The starting design is an antibody Fv that lays its third heavy-chain loop, CDR-H3, along a strand of ExbD, a biopolymer transporter protein from Gammaproteobacteria. Every structure here is computed, and each verdict on binding comes from assessing those predicted interfaces, not from measurement. Numbering runs sequentially along each chain and follows no antibody scheme.

Target: PATPQPRPEKPIFLSVKTDKSLYLGEEKVAREQIGQVLDARTKGKKDTTIFFQADKGVDYGDLMDVMNTLRGAGYLKVGLVGLETVGKK

Starting design: VH: QVQLVQSGAEVKKPGSSVKVSCKASGGSSNINDFGWVRQAPGQGLEWVGSVRSLFRKINYARKFQGRVTITADKSSNIAYMELTSLRFEDTAVYYCARLLVIVELTEPLALYFTMHVWGQGTTVTVSS VL: QSALTQPPSASGSPGQSVTISCTGTYNDIENHDYVSWYQQHAGKVPKLMIFELSKRPSGVPDRFSGSKSGNTASLTVSGLQAEDEADYYCSSSSSVDNTLVFGGGTKLTVL

Predicted complex (target, then binder):
Amino acid sequence: PATPQPRPEKPIFLSVKTDKSLYLGEEKVAREQIGQVLDARTKGKKDTTIFFQADKGVDYGDLMDVMNTLRGAGYLKVGLVGLETVGKK
Amino acid sequence: QVQLVQSGAEVKKPGSSVKVSCKASGGSSNINDFGWVRQAPGQGLEWVGSVRSLFRKINYARKFQGRVTITADKSSNIAYMELTSLRFEDTAVYYCARLLVIVELTEPLALYFTMHVWGQGTTVTVSS
Amino acid sequence: QSALTQPPSASGSPGQSVTISCTGTYNDIENHDYVSWYQQHAGKVPKLMIFELSKRPSGVPDRFSGSKSGNTASLTVSGLQAEDEADYYCSSSSSVDNTLVFGGGTKLTVL
Repeated sequence: PATPQPRPEKPIFLSVKTDKSLYLGEEKVAREQIGQVLDARTKGKKDTTIFFQADKGVDYGDLMDVMNTLRGAGYLKVGLVGLETVGKK
Repeated sequence: QVQLVQSGAEVKKPGSSVKVSCKASGGSSNINDFGWVRQAPGQGLEWVGSVRSLFRKINYARKFQGRVTITADKSSNIAYMELTSLRFEDTAVYYCARLLVIVELTEPLALYFTMHVWGQGTTVTVSS
Repeated sequence: QSALTQPPSASGSPGQSVTISCTGTYNDIENHDYVSWYQQHAGKVPKLMIFELSKRPSGVPDRFSGSKSGNTASLTVSGLQAEDEADYYCSSSSSVDNTLVFGGGTKLTVL
């Protein structure tokens, strides 16, 4: 028997721009503050999937740095949905 | 919108090989991971294999092990699937798909995937 | 090799709800949520409807929902419409052997 499905929470996107700046949604966030801001946004739900977006110029090292930051903050699920340029010129 | 465009239909003899291409276009991305799925006439979907280039992981379904090679060229955003020693049973539509990859940051990393954006399919017919 | 088991067919009348089952092993379904559902209209390419057990991609109506109980995942289509007539496939992604497996498919007919 199927359990009724709750409505999904709004996805949280962490974006890395060409200049290496980080955004949670449209809010610029310092790397060292990512965990704190995520805790507020998720209300401490550490099992939340954080979806990663990156500008064209972001490389593997940048991605891994962000993943390590998320791991350190206790967010262990990361969605990779094909990285695209965020923001406008 | 990201789109996947595959190479055209192929007619092949038993024992030969086929190489199908799949190009991602219409967007920009540093990460393009691809999966391949086939569908024989009147049959269901069957996973062939996947490449997750960021993690240098290439995996094939057991039944294709030894006959399939999947590659991807990051610079051009083109993935390829080559199937050798073709048999009549390999007649199918071959789809590429861009993957949604979920990474669980455990030790070791756990990777899970689903077929998010699909190409139009490439019909491969094996006949004598 | 093991595959996910789906009923070959399902049917419902417009406005009703239909549930399509997908049964696997403990490692296919029960111990993780990486189950997806695809819709395929006749002659068309498959479309992702549900990922991570219960999440909908953008553009998929909320009348499509996913869940599981034990080794069985379920796709529920509520408010059935004629356009829902299609084949539906479940899949399971496993990190143990880095594989993906599909169910055999269910033909949904709208009466």

Heavy-chain Val101 and Val103 make backbone hydrogen bonds with target Leu80 and Val78, as neighbouring strands do in a sheet. Heavy-chain Leu105 continues the pairing at target Leu76 and rests against helix residues Met67 and Arg71. CDR-H2 covers target Tyr60, Leu63 and Leu80, CDR-H1 adds hydrogen bonds, and light-chain Glu52 forms a salt bridge with target Lys77. Each round is compared with the incumbent, the best design so far.

Round 1 tries heavy-chain V101I/L105P. Val101 pairs with and leans on target Leu80, while Leu105 touches target Met67, Arg71, Leu76 and Val78. The variant ranks far lower, and the calculation cannot place it reliably on the target. Proline has no backbone NH to donate, so it probably disrupts the pairing at Leu76, although the bulkier isoleucine may contribute.

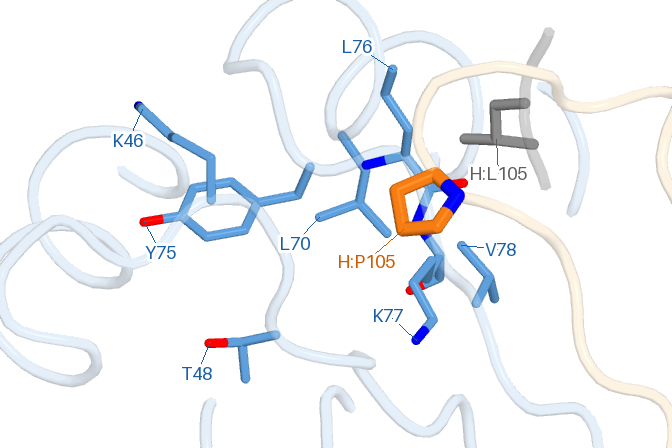
Heavy-chain L105P, overlaid on the earlier pose near target Leu76, Lys77 and Val78, with the old side chain gray, the new one orange and the target's residues blue. Each close-up shows one of several predicted models, with close polar atoms joined by dashes; a bond that most other predictions lack is treated as absent in the text.

Round 2 makes heavy-chain I102V, shortening a residue that only grazes target Thr49, Val78 and Gly79. The ranking hardly moves, and Ile102 stays. Valine still brushes Val78 and Gly79, and since both side chains are β-branched and suit a strand, the missing carbon seems to matter little.

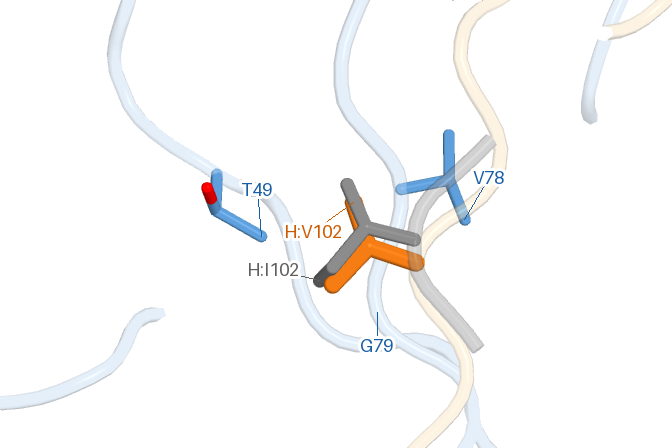
Heavy-chain I102V beside target Thr49, Val78 and Gly79.

In round 3, heavy-chain S28L/L105P replaces a serine hydrogen-bonded to target Thr85, along with the leucine seated between the target's helix and strand. The calculation strongly disfavors the pair and finds no dependable binding mode. Leucine cannot reproduce the serine's side-chain bond, but the proline shared with round 1 is the likelier cause, even though neither round tests it alone.

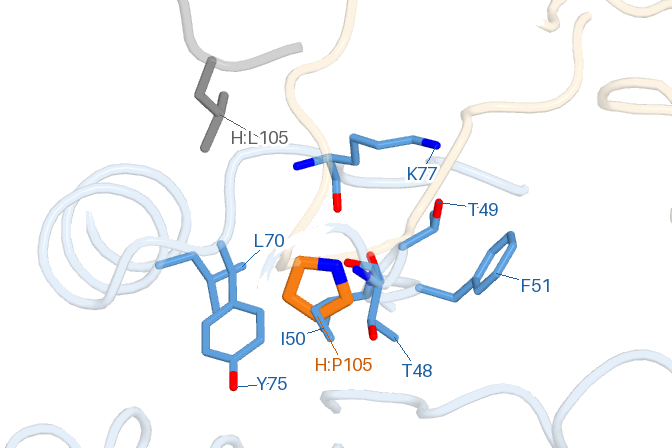
Heavy-chain L105P, overlaid on the earlier pose near target Leu70, Tyr75 and Lys77.

Round 4 brings heavy-chain L54Y/L99R. Leu54 lies against target Tyr60 and Leu63, and Leu99 has slight contact with target Leu80. The modelled interface deteriorates sharply. The binder moves, Tyr54 keeps only Leu63, Arg99 finds no stable partner, and heavy-chain Asn30 loses its hydrogen bond to the backbone of target Val58. A large ring may fit poorly against the helix, or a charge may be unwelcome near Leu80; the two effects cannot be separated.

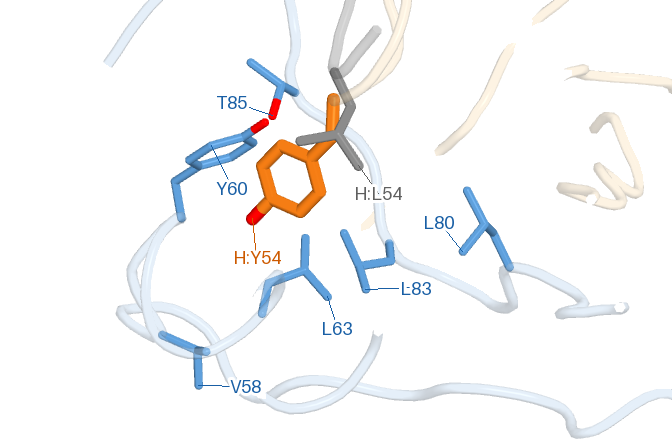
Heavy-chain L54Y with target Val58, Tyr60, Leu63 and Leu80.

Round 5 tests heavy-chain V103T alone. Val103 pairs with the backbone of target Val78 and presses its side chain against target Leu80. The change is predicted to destabilize the complex severely, leaving no credible docked structure. Threonine has nearly the shape of valine, with a hydroxyl in place of a methyl. Polarity is therefore the likely problem, since burying a hydroxyl against a nonpolar surface strips it of water without offering a new partner.

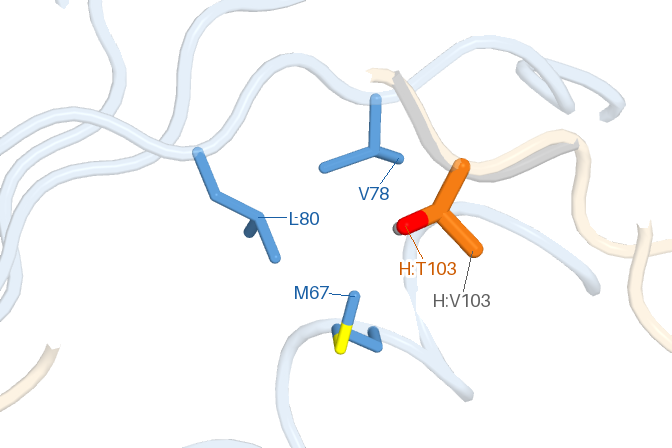
Heavy-chain V103T with target Met67, Val78 and Leu80.

Round 6 combines heavy-chain L99W/L105K, changing the leucine that skims target Leu80 and the one that touches target Met67, Arg71, Leu76 and Val78. This design ranks much lower, and its position on the target is uncertain. Tryptophan may crowd the base of the loop, while lysine brings a positive charge near Arg71, but there are no reliable contacts to confirm either idea.

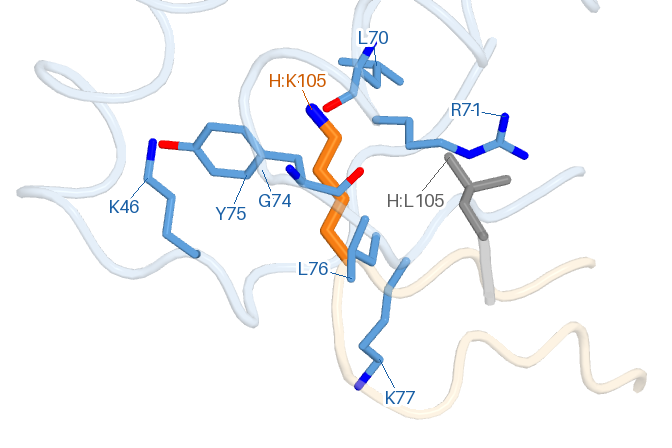
Heavy-chain L105K, overlaid on the earlier pose near target Leu70, Arg71 and Leu76.

Round 7 makes heavy-chain H116L, at a CDR-H3 histidine with no lasting contact to the target. The modelled interface improves, and this design becomes the incumbent. Leu116 meets target Val86, and light-chain Ser58 now touches target Gly87 and Lys88. A nonpolar side chain apparently gives the target's C-terminal tail a surface to settle on.

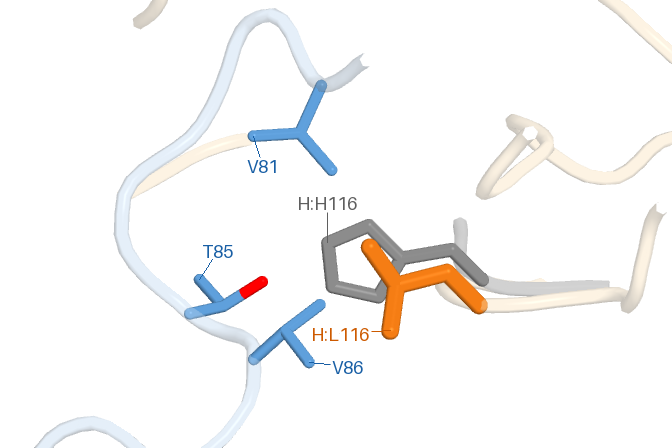
Heavy-chain H116L with target Val81, Thr85 and Val86.

Round 8 introduces heavy-chain R52M/E104D. Arg52 has no consistent partner on the target, and Glu104 lightly touches target Leu76 and Lys77. The pair is expected to reduce affinity and is dropped. Met52 also makes no contact, Asp104 brushes only Leu76, and the binder shifts, losing the tail contacts from round 7. The shorter acid may reach less well toward Lys77, or Arg52 may help shape the binder's loops, but the local contacts leave the cause open.

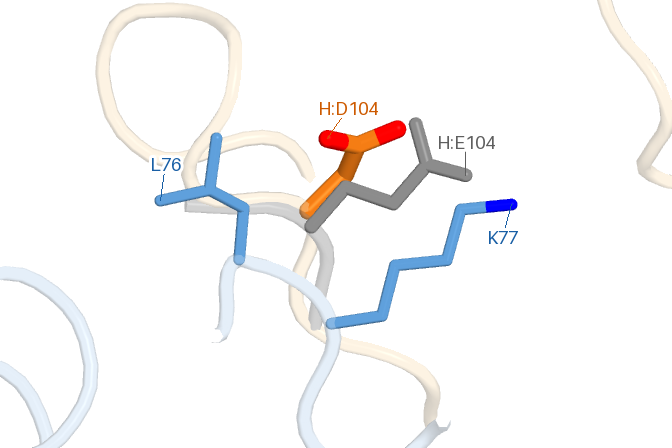
Heavy-chain E104D beside target Leu76 and Lys77.

Round 9 pairs heavy-chain N32Q with light-chain P57I. Asn32 does not engage the target, and Pro57 just reaches target Gly87. The calculation favors the variant, so both changes are carried forward. Gln32 remains out of contact, but Ile57 lies against target Pro6 and Arg7, and in the shifted complex light-chain Phe51 meets the target's own Phe51. In exchange, heavy-chain Asn30 loses its bond to target Val58, and heavy-chain Ile31 leaves target Leu80 and Val81. Engaging the target's N-terminal segment plausibly outweighs these losses, though neither change is tested alone.

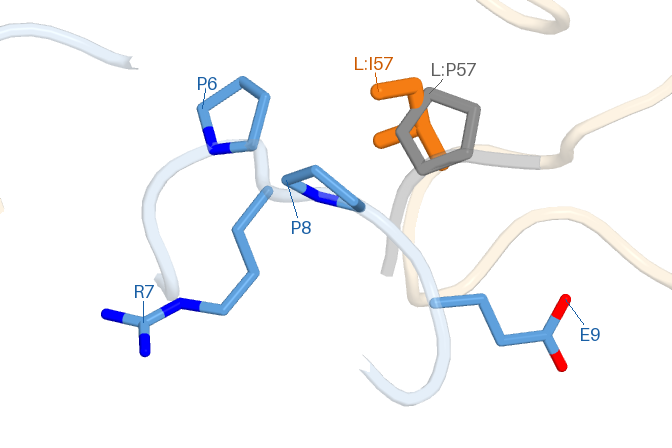
Light-chain P57I, with the old binder overlaid on the new pose, beside target Pro6, Arg7, Pro8 and Glu9.

Round 10 reverses a charge with light-chain E52K. Glu52 has a hydrogen bond to target Thr49 and a salt bridge with target Lys77. The reversal is predicted to destabilize the complex, and the glutamate stays. Lys52 keeps the bond to Thr49 but sets a positive charge next to Lys77. Trading attraction for repulsion probably explains the decline, which occurs even though heavy-chain Asn30 and Ile31 regain contact with target Val58 and Leu80.

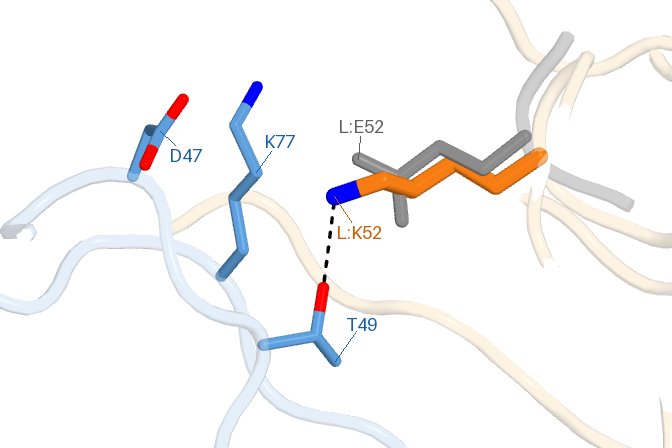
Light-chain E52K with target Asp47, Thr49 and Lys77.

In round 11, heavy-chain T106S trims a residue in marginal contact with target Arg71. Predicted affinity is essentially unchanged, and the incumbent stands. Serine makes the same slight contact, while the backbone of heavy-chain Gln1 gains a hydrogen bond to target Glu84. The threonine methyl appears to do little at this edge of the interface.

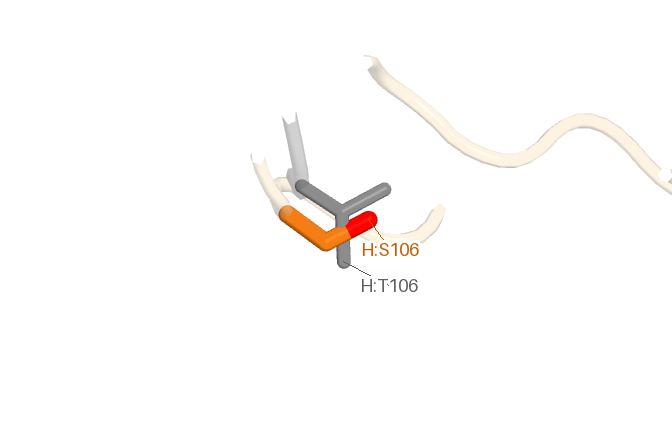
Heavy-chain T106S, with no target residue near enough to be drawn.

Round 12 tries heavy-chain N30H/L54T. In the incumbent, Asn30 only brushes target Lys56 and Leu83, and Leu54 rests on target Leu63. The variant ranks about level and is not kept. His30 has no persistent contact, Thr54 skims Tyr60 and Leu63, and light-chain Arg56 gains contact with target Glu9. The old residues may contribute little in this arrangement, or the gain elsewhere may offset the losses.

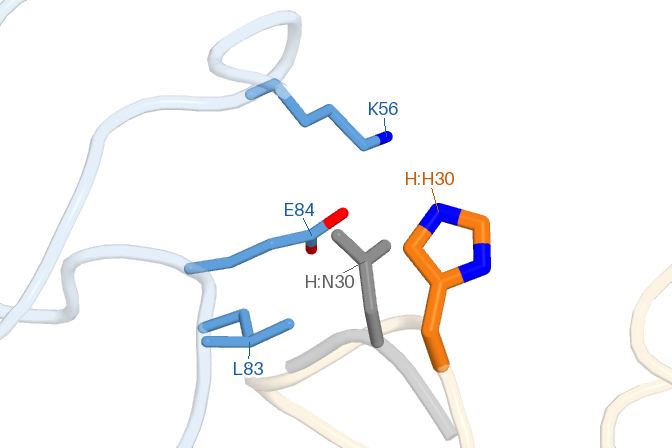
Heavy-chain N30H near target Lys56, Leu83 and Glu84.

Round 13 takes heavy-chain N30A/L54M to the same positions, with Asn30 again loosely beside target Lys56 and Leu83 and Leu54 on target Leu63. The pair is expected to enhance affinity and joins the incumbent. Ala30 nestles against target Ala54 and Val58 and makes a backbone hydrogen bond with Ala54, while Met54 spans target Asp59, Tyr60 and Leu63. Heavy-chain Ser28 and Ser29 bond to the backbone of target Lys56 and Ala54, respectively, and heavy-chain Val2 reaches target Leu83, although light-chain Glu52 loses its bond to Thr49. The small alanine probably lets CDR-H1 approach closely, and flexible methionine can follow the helix surface. The credit belongs to the pair.

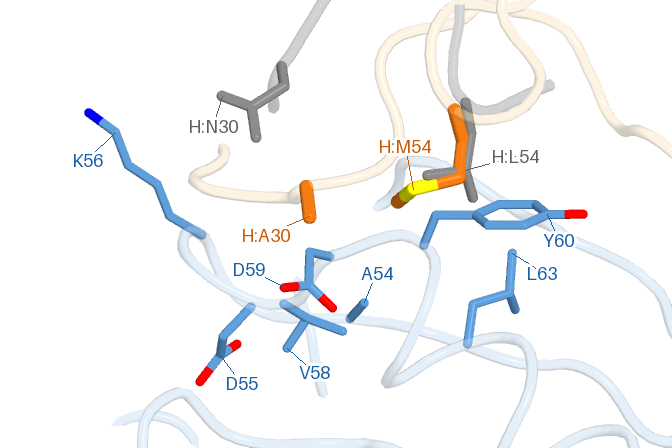
Heavy-chain N30A/L54M with target Ala54, Val58, Asp59, Tyr60 and Leu63.

Round 14 makes heavy-chain S29Y/L105K. Ser29 bonds to the backbone of target Ala54 and touches Gly82, while Leu105 still contacts target Met67, Arg71, Leu76 and Val78. The modelled interface deteriorates, and both changes are discarded. Tyr29 only grazes target Lys56, and heavy-chain Ser28 and Ala30 lose their backbone pairing, though Ser28 finds a new bond to target Ala54. Lys105 keeps the backbone bonds and most contacts of leucine but loses Val78. Lysine can thus occupy this site in the model, which suggests that it was not solely responsible in round 6. Here the bulky tyrosine may do much of the harm by displacing CDR-H1.

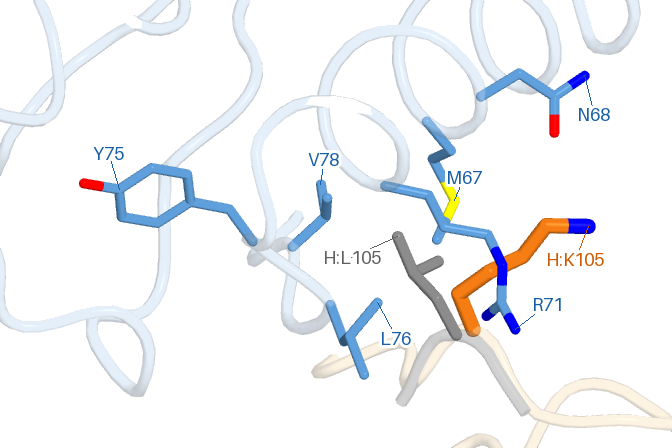
Heavy-chain L105K with target Met67, Arg71, Leu76 and Val78.

Round 15 adds a hydroxyl through light-chain F51Y, at a framework residue touching target Pro8 and Phe51. The calculation has no clear preference, so phenylalanine remains. Tyrosine keeps the contact with Pro8 and loses the one with target Phe51, suggesting that the contact between the two aromatic rings is not decisive.

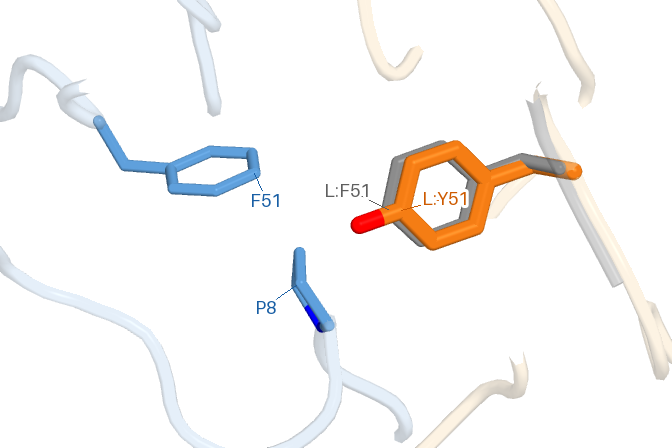
Light-chain F51Y with target Pro8 and Phe51.

The best design overall is the one from round 13, carrying heavy-chain N30A/N32Q/L54M/H116L and light-chain P57I. It ranks far higher than the start, and its interface is predicted with confidence.

Final design: VH: QVQLVQSGAEVKKPGSSVKVSCKASGGSSAIQDFGWVRQAPGQGLEWVGSVRSMFRKINYARKFQGRVTITADKSSNIAYMELTSLRFEDTAVYYCARLLVIVELTEPLALYFTMLVWGQGTTVTVSS VL: QSALTQPPSASGSPGQSVTISCTGTYNDIENHDYVSWYQQHAGKVPKLMIFELSKRISGVPDRFSGSKSGNTASLTVSGLQAEDEADYYCSSSSSVDNTLVFGGGTKLTVL

In this model, heavy-chain Leu116 has moved to target Pro6 and Leu83, and heavy-chain Ile31 is back against target Leu80 and Val81. Light-chain Arg56 and Ser58 pair with the backbone of target Glu9 and Arg7, and Arg56 also forms a salt bridge with Glu9.

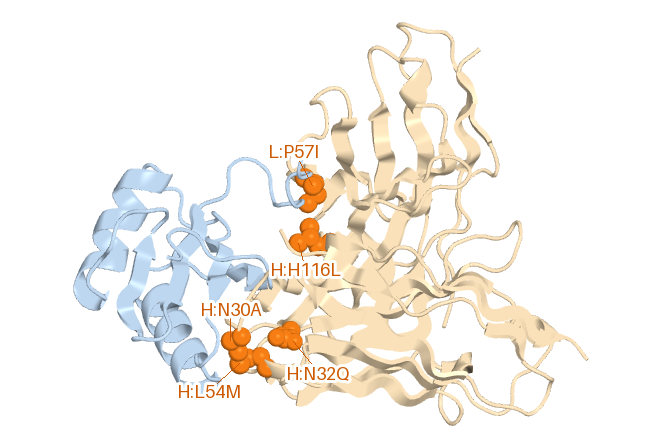
The whole final complex, with the target pale blue, the binder pale orange and side chains that differ from the start as orange spheres.

For this target, the predictions favor a CDR-H3 that pairs with the backbone from Leu76 to Leu80, keeping valine at heavy-chain 101 and 103 and leucine at 105 over the adjoining nonpolar surface. They favor leucine at heavy-chain 116 and an acid at light-chain 52 facing target Lys77. With support only from combined changes, they also favor small residues at heavy-chain 29 and 30 near target Ala54, methionine at heavy-chain 54 against target Tyr60 and Leu63, and isoleucine at light-chain 57 beside target Pro6 and Arg7. Conservative swaps at heavy-chain 102 and 106 and light-chain 51 make little difference. The clearest things to avoid are a polar side chain at heavy-chain 103 and a positive charge at light-chain 52. Proline or lysine at heavy-chain 105, arginine or tryptophan at 99, and tyrosine at 29 or 54 appear only in disfavored combinations and deserve caution.